The target is a DUF6950 domain-containing protein.

Target sequence: MHIADFVAAEAQKPFRWGETDCASTADRWIKDKTGLSPLVRAGLIYRDEYDATAILIERGGFPVIVNRAMKLVGFEKTEAPQIGDVGLILRSGRMCLAIRTETLWFSRDESGLVGAPLDAVWKAWRIQCQ

Starting antibody Fv, with each chain numbered sequentially: VH: QVQLQESGPGLVKPSETLSLTCTVSGFSVSDYDWHWVRQAPGKGLEWLGVINDALETYYNTPFTSRLTISVDTSKNQFSLKLSSVTAADTAVYYCAREDELPLDHWGQGTLVTVSS VL: EIVLTQSPDFQSVTPKEKVTITCRASQSVLNFLHWYQQKPDQSPKLLIKHANKLESGIPSRFSGSGSGTDFTLTINSLEAEDAATYYCQQSLSFPWTFGQGTKLEIK

A model of the two together, with the target as the first chain:
């Protein structure tokens, strides 16, 4: 699936913890592109904010969970993200997973759709078939 | 066995640039996130900023226009430059390693005095 | 920016007493709060990570508790070597911030 078609489909969805939050949205893109679900494999599975928060507390926080999940499945970090790559972006000092498009980082959080500038990236992973 | 060591001039004139280097041993500078923290004499700890393993940086708000943190992988070092210093920048400067959030290793610190 | 306020600023304590130091965050930091010990003329040393996890090599008389906005560092049966300044620090959001410190002295 092309990134533009994926973004168009995701943009029609409401926010839901465990389904259309920033982590679930990024993991769905990775699965579509590679067949792998690194965040599901790492046990980032929840149905509401309370469960999500408990996992973050148990596992040492969102960036730690993401780093470990990407390493487990063998995705390598990149200093030069390409379209379709996934990254941790900074929004007001907090981290969110997002998908690199031509002009922005695409995500979704509790406030709705996120289109962060390209320089919001904190860490990025090359997303490609293994 | 020292794993982090700050080095640089102990005296800097006002309006000039404070420049420090942290030499890392026992670990690759490429494998962790690296922080600078300072402490004015008799005062508390102040977080300055971070550089990560992808060379992205984040600086504390008062320092965004004056602070540069960089890495030299060939020397296994990371560095701090703070421009346009004043007496208020007199402090002990610490480099520190982040390992999955807490700062688990600290250098010994180096005092930098800003004075004419 | 998340402000951390420690209490007390200073405490003079007798050896073998139980000491409690508090840290209050201006907004929730979940459990992403860490405690450091700084002895005179030394660099800080990590004591407690993620609110309540003791760092390797730290004596078991140190413990941490709390979540959200209210956190406590406890020293059971204080020893003379524990005379130091103690700092809490949050890592939930940038900029990272430290509490103002709590200085413990031995009577």
């Amino acid at each position: 699936m092309h990134i533009a078609d994926f973004v168009a489909a995701e943009a029609q969805k409401p926010f839901r913890w465990g389904e259309t939050d920033c982590a679930s949205t990024a993991d769905r893109w990775i699965k579509d592109k590679t067949g792998l679900s690194p965040l599901v494999r790492a046990g980032l599975i929840y149905r509401d904010e309370y469960d999500a928060t408990a996992i973050l507390i148990e596992r040492g926080g969102f960036p730690v969970i993401v780093n470990r999940a990407m390493k487990l499945v063998g995705f390598e970090k990149t200093e030069a993200p390409q379209i379709g790559d996934v990254g941790l972006i900074l929004r007001s000092g907090r981290m969110c997973l997002a998908i690199r498009t031509e002009t922005l980082w695409f995500s979704r959080d509790e406030s709705g759709l996120v289109g962060a500038p390209l320089d919001a990236v904190w860490k990025a992973w090359r997303i490609q078939c293994q | 066995q020292v794993q982090l060591q700050e080095s640089g001039p102990g005296l800097v004139k006002p309006s000039e640039t404070l420049s420090l280097t942290c030499t890392v041993s026992g670990f690759s500078v490429s494998d962790y996130d690296w922080h600078w923290v300072r402490q004015a004499p008799g005062k508390g700890l102040e977080w300055l900023g971070v550089i990560n393993d992808a060379l992205e940086t984040y600086y504390n708000t008062p320092f965004t226009s004056r602070l540069t943190i960089s890495v030299d992988t060939s020397k296994n070092q990371f560095s701090l430059k703070l421009s346009s210093v004043t007496a208020a920048d007199t402090a002990v400067y610490y480099c520190a390693r982040e390992d999955e959030l807490p700062l688990d290793h600290w250098g010994q610190g180096t005092l930098v005095t800003v004075s004419s | 920016e998340i402000v951390l306020t420690q209490s007390p600023d200073f405490q003079s304590v007798t050896p073998k007493e139980k000491v409690t130091i508090t840290c209050r965050a201006s907004q929730s930091v979940l459990n992403f709060l860490h405690w450091y010990q700084q002895k005179p003329d030394q660099s800080p040393k990590l004591l407690i990570k993620h609110a309540n996890k003791l760092e390797s090599g730290i004596p078991s008389r140190f413990s941490g508790s709390g979540s959200g906005t209210d956190f406590t560092l406890t020293i059971n049966s204080l020893e003379a070597e524990d005379a130091a300044t103690y700092y809490c620090q949050q890592s939930l959001s940038f900029p990272w911030t430290f509490g103002q410190g709590t200085k413990l002295e031995i009577k």

All structures and binding changes described here are computational predictions, and none has been confirmed by measurement.

## Mutant 1: heavy A54K

With heavy A54K, predicted binding to the target gets much worse. The original alanine, in CDR-H2, only grazes target E79 and W122. Lysine might seem a natural partner for the glutamate, but the mutant cannot be placed reliably on the target, so the contacts offer no explanation. The starting design remains the parent sequence.

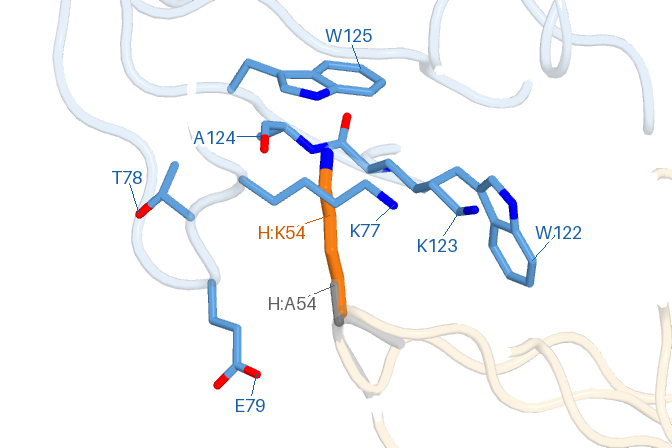
Heavy A54K overlaid on the parent's pose, with the old side chain gray, the new one orange and target residues, including K77, E79, W122 and K123, blue. Dashes in these pictures mark polar contacts in a single prediction; the text follows the consensus of the predictions, so the two can differ.

## Mutant 2: heavy N52Y

Versus the parent sequence, heavy N52Y is predicted to bind far worse. This CDR-H2 asparagine hydrogen-bonds to the backbone of target W122 and rests against both W122 and K123. The mutant has no dependable bound structure, but a bulky tyrosine probably cannot reproduce that short-range bond. Asparagine stays.

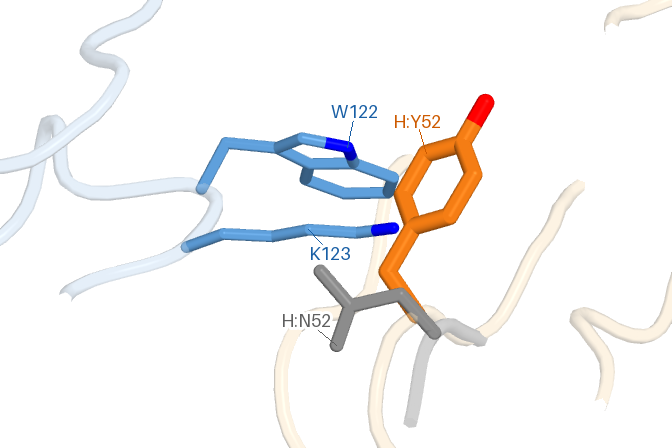
Heavy N52Y overlaid on the parent's pose, beside target W122 and K123.

## Mutant 3: heavy E56W

Here heavy E56W raises predicted binding. Both side chains reach from CDR-H2 to target V121 and W122, and an indole ring plausibly suits these hydrophobic partners better than a carboxylate does. The gain comes even though heavy Y58 eases away from target W122, and light H50 from target G60. The substitution joins the parent sequence.

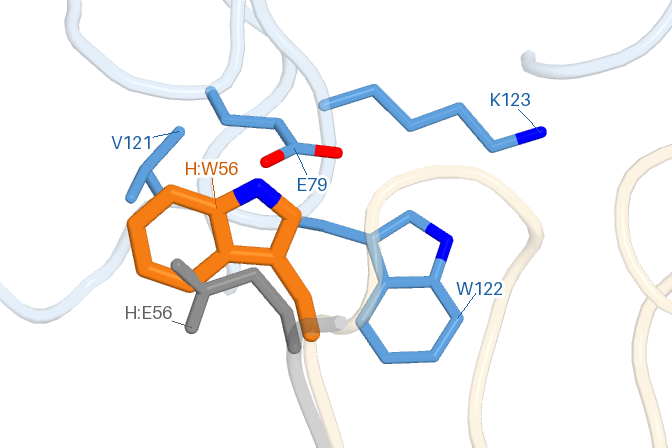
Heavy E56W with target E79, V121, W122 and K123.

## Mutant 4: heavy D53I

When it comes to heavy D53I, predicted binding falls sharply. The aspartate, also in CDR-H2, forms salt bridges with target K77 and K123. No trustworthy pose emerges for the mutant, but isoleucine has no charge to offer these lysines, which is the likely cost. The parent sequence keeps aspartate.

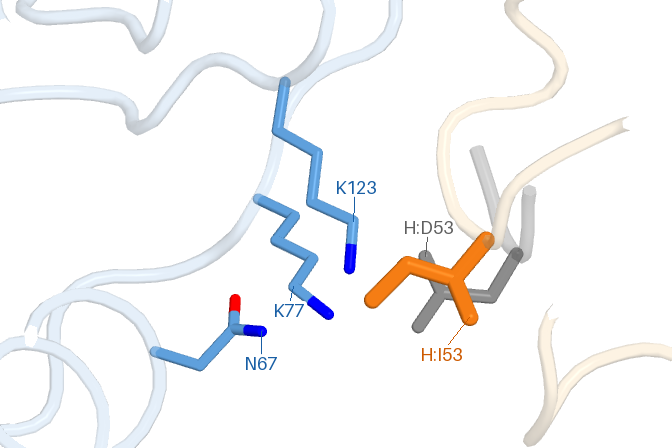
Heavy D53I overlaid on the parent's pose, near target N67, K77 and K123.

## Mutant 5: light F32M

Compared with the parent sequence, light F32M is predicted to bind better. In CDR-L1, methionine lies against target G60 and G61, just as phenylalanine does. Glycines leave the backbone exposed, and a flexible side chain may follow that surface more easily than a rigid ring.

Contacts also shift elsewhere, so the cause may not be purely local. Heavy W56 gains target E79, P81 and K123, while heavy N52 loses its packing and heavy D53 its salt bridge with target K123, and light L30 leaves target T53. Methionine is carried forward.

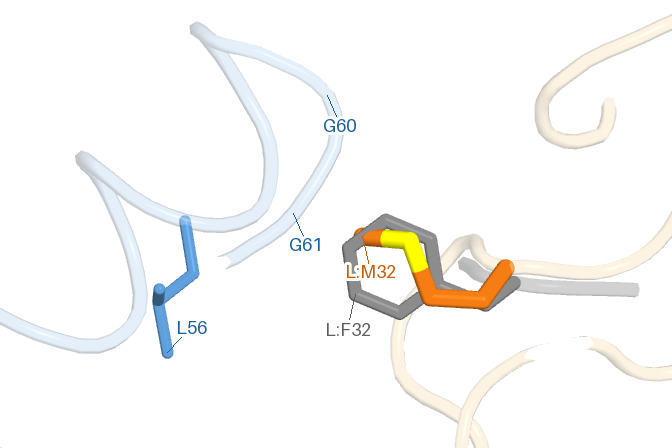
Light F32M with target L56, G60 and G61.

## Mutant 6: heavy N52A

Here heavy N52A greatly lowers predicted binding, and the mutant's placement is uncertain. Alanine removes the amide that bonds to the backbone of target W122. Since so small a residue is unlikely to clash, the result suggests that the amide itself matters. The parent sequence is unchanged.

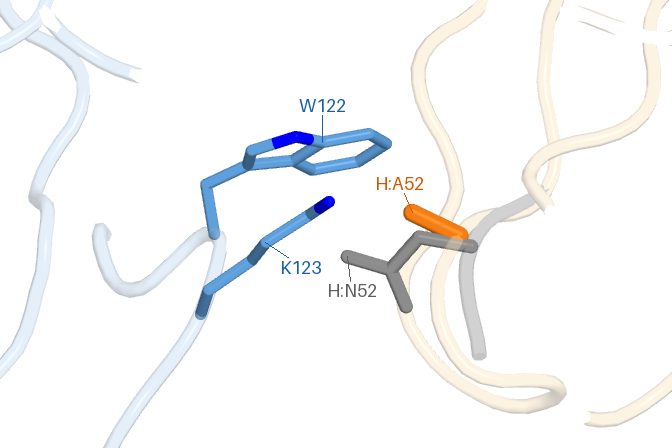
Heavy N52A overlaid on the parent's pose, beside target W122 and K123.

## Mutant 7: heavy N52Q

With heavy N52Q, modelled binding gets much worse, and no reliable complex results. Glutamine keeps the amide but carries it one carbon farther out, perhaps too far to meet the backbone of target W122 correctly. Hydrogen bonds depend on geometry as well as chemistry. Asparagine is retained.

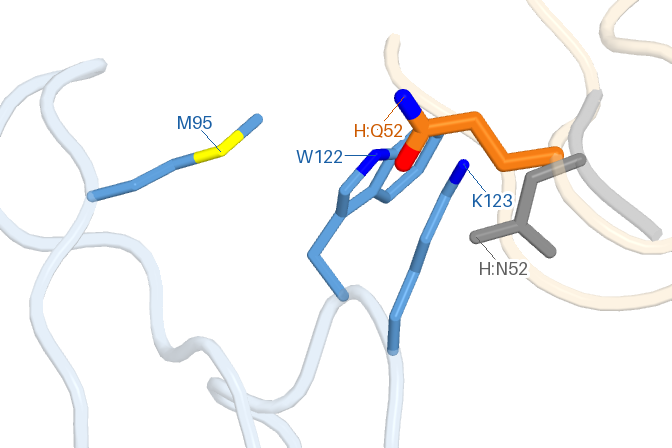
Heavy N52Q overlaid on the parent's pose, near target M95, W122 and K123.

## Mutant 8: heavy N52D

Versus the parent sequence, heavy N52D is expected to bind far worse, again without a dependable pose. Aspartate has nearly the shape of asparagine, but it is charged and cannot donate a hydrogen bond from its side chain. Either difference could be costly beside the backbone of target W122. The substitution is dropped.

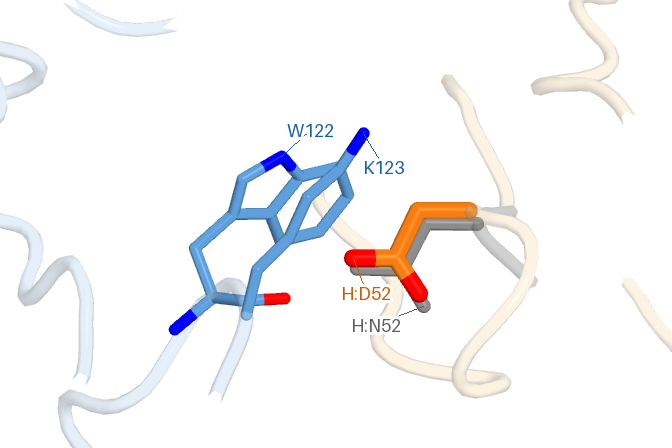
Heavy N52D overlaid on the parent's pose, beside target W122 and K123.

## Mutant 9: heavy T57R

Here heavy T57R sharply lowers predicted binding. Threonine and arginine alike only brush target W122 from this CDR-H2 position. Among the shifts nearby, heavy W56 loses target E79 and K123, while heavy N52 and D53 regain their contacts with target K123. These mixed changes do not clearly explain so large a loss. Threonine stays.

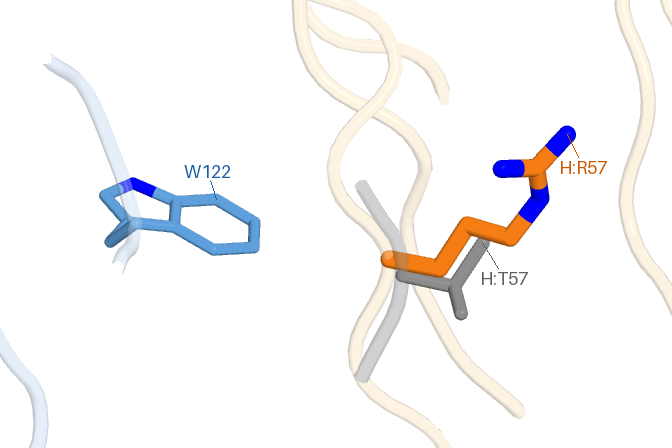
Heavy T57R with target W122.

## Mutant 10: heavy N52S

When it comes to heavy N52S, predicted binding gets worse. Serine still touches target W122 but loses the hydrogen bond to its backbone, and neighboring contacts rearrange. The penalty is milder than for the other substitutions here, possibly because a small, neutral, polar residue partly stands in for asparagine. The parent sequence keeps heavy N52.

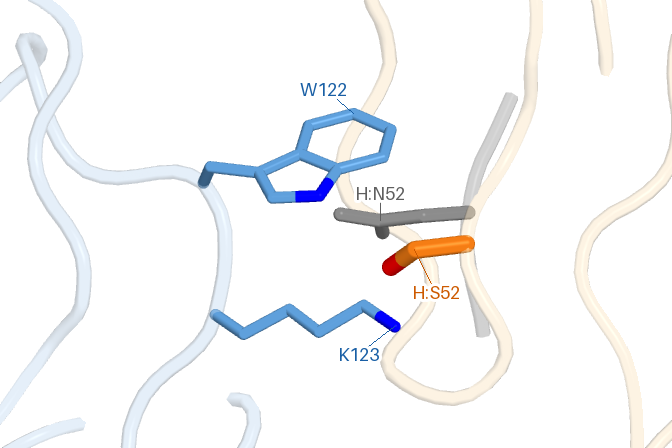
Heavy N52S with target W122 and K123.

## Mutant 11: heavy A54R

Against the parent sequence, heavy A54R is predicted to bind about equally well. Alanine by now rests against target E79, and arginine reaches target K77 as well. The extra packing may be offset by placing a positive charge beside a lysine. Why arginine fares so much better than heavy A54K is unclear, though their parent sequences differ. Arginine is not carried forward.

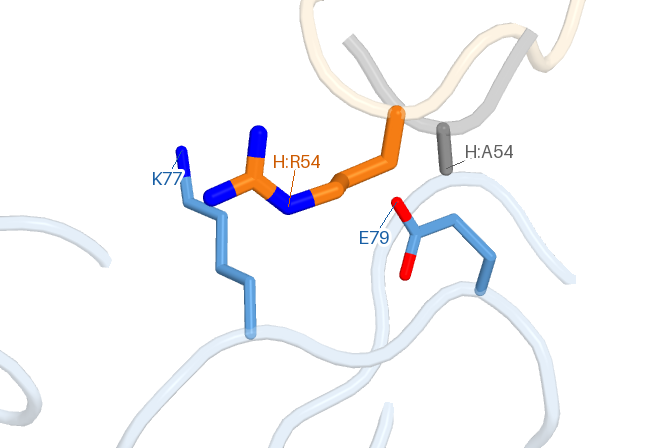
Heavy A54R with target K77 and E79.

## Mutant 12: heavy A54L

Here heavy A54L raises predicted binding. Where alanine meets only target E79, leucine nestles against K77, T78, E79 and K123. Heavy N52 also recovers its packing, and heavy D53 its salt bridge, with target K123. Charged side chains have hydrocarbon stems, and leucine probably covers these without adding a charge of its own. It enters the parent sequence.

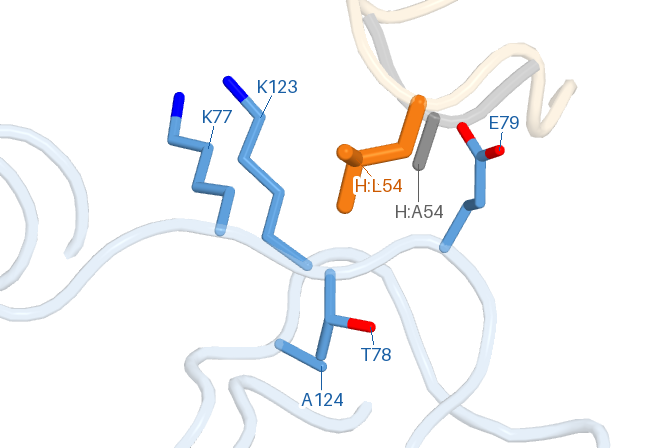
Heavy A54L with target K77, T78, E79, K123 and A124.

## Mutant 13: heavy L54D

With heavy L54D, computed binding gets far worse, and the mutant cannot be positioned with confidence. A short, charged aspartate presumably gives up leucine's broad packing and may repel target E79, despite the lysines nearby. Leucine is retained.

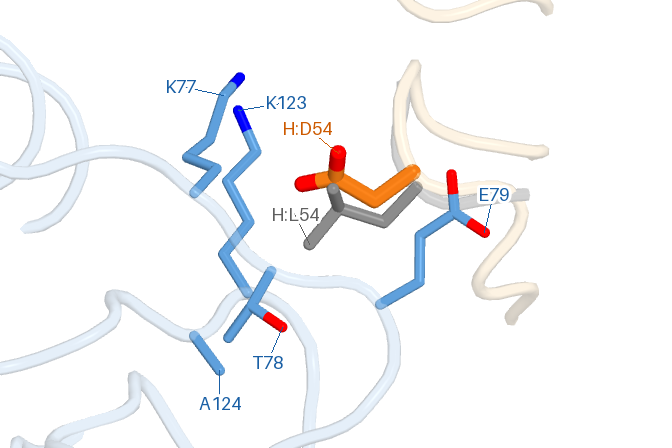
Heavy L54D with target K77, T78, E79, K123 and A124.

## Mutant 14: heavy E100Y

Versus the parent sequence, heavy E100Y is predicted to bind worse. This CDR-H3 glutamate touches target V64 and forms a salt bridge with target R68. Tyrosine contacts both but loses the charge pairing, which packing alone apparently cannot replace. Heavy L54 also slips away from target E79. Glutamate stays.

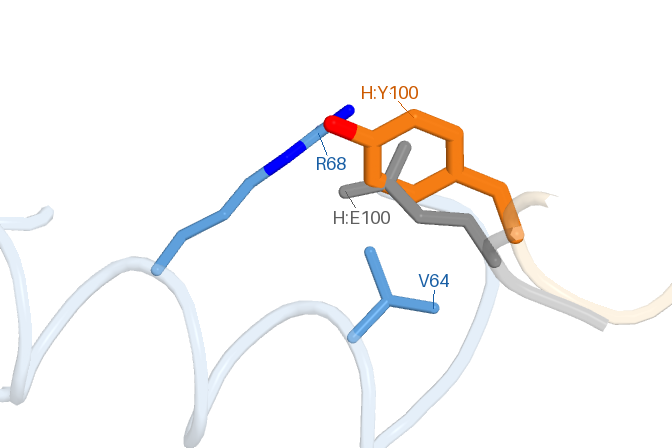
Heavy E100Y with target V64 and R68.

## Mutant 15: light L92Q

Here light L92Q keeps predicted binding roughly steady. The CDR-L3 leucine leans on target R94, whereas glutamine only skims G93 and R94. Light Q27 gains a hydrogen bond to target R94, which may make up for the lost packing. The parent sequence keeps leucine.

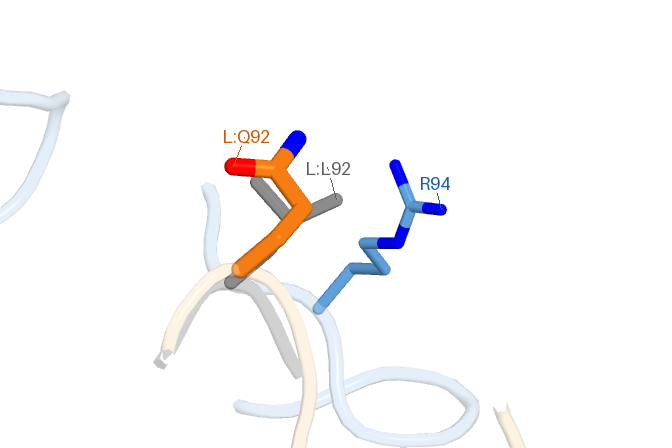
Light L92Q with target R94.

## The resulting design

The best design combines heavy A54L/E56W with light F32M. It is predicted to bind far better than the start, and its interface is modelled with confidence.

Final sequence: VH: QVQLQESGPGLVKPSETLSLTCTVSGFSVSDYDWHWVRQAPGKGLEWLGVINDLLWTYYNTPFTSRLTISVDTSKNQFSLKLSSVTAADTAVYYCAREDELPLDHWGQGTLVTVSS VL: EIVLTQSPDFQSVTPKEKVTITCRASQSVLNMLHWYQQKPDQSPKLLIKHANKLESGIPSRFSGSGSGTDFTLTINSLEAEDAATYYCQQSLSFPWTFGQGTKLEIK

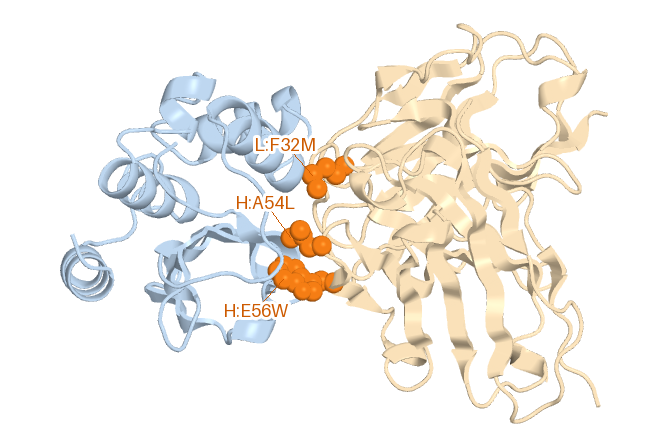
The whole final complex, with the target pale blue, the binder pale orange and the side chains of heavy A54L/E56W and light F32M as orange spheres.

## What this target wants from a binder

The predictions favor a CDR-H2 that combines precise polar contacts with hydrophobic packing around target W122 and K123. That means asparagine at heavy 52 for the backbone hydrogen bond, leucine at heavy 54 against target K77 to E79, and tryptophan at heavy 56 over target V121 and W122. They also favor acidic residues that form salt bridges: heavy D53 with target K77 and K123, and heavy E100 with target R68.

On the light chain, flexible methionine is preferred to phenylalanine at 32, beside the target's glycines, while 92 accepts leucine or glutamine. Heavy D33, V50 and Y58 and light N31 and F94 also support the modelled interface, though their preferences are untested.

The predictions argue against replacing heavy N52, even with a close relative, and against trading the salt bridges for uncharged bulk. They also disfavor lysine or aspartate at heavy 54 and arginine at heavy 57, even though the latter position hardly meets the target.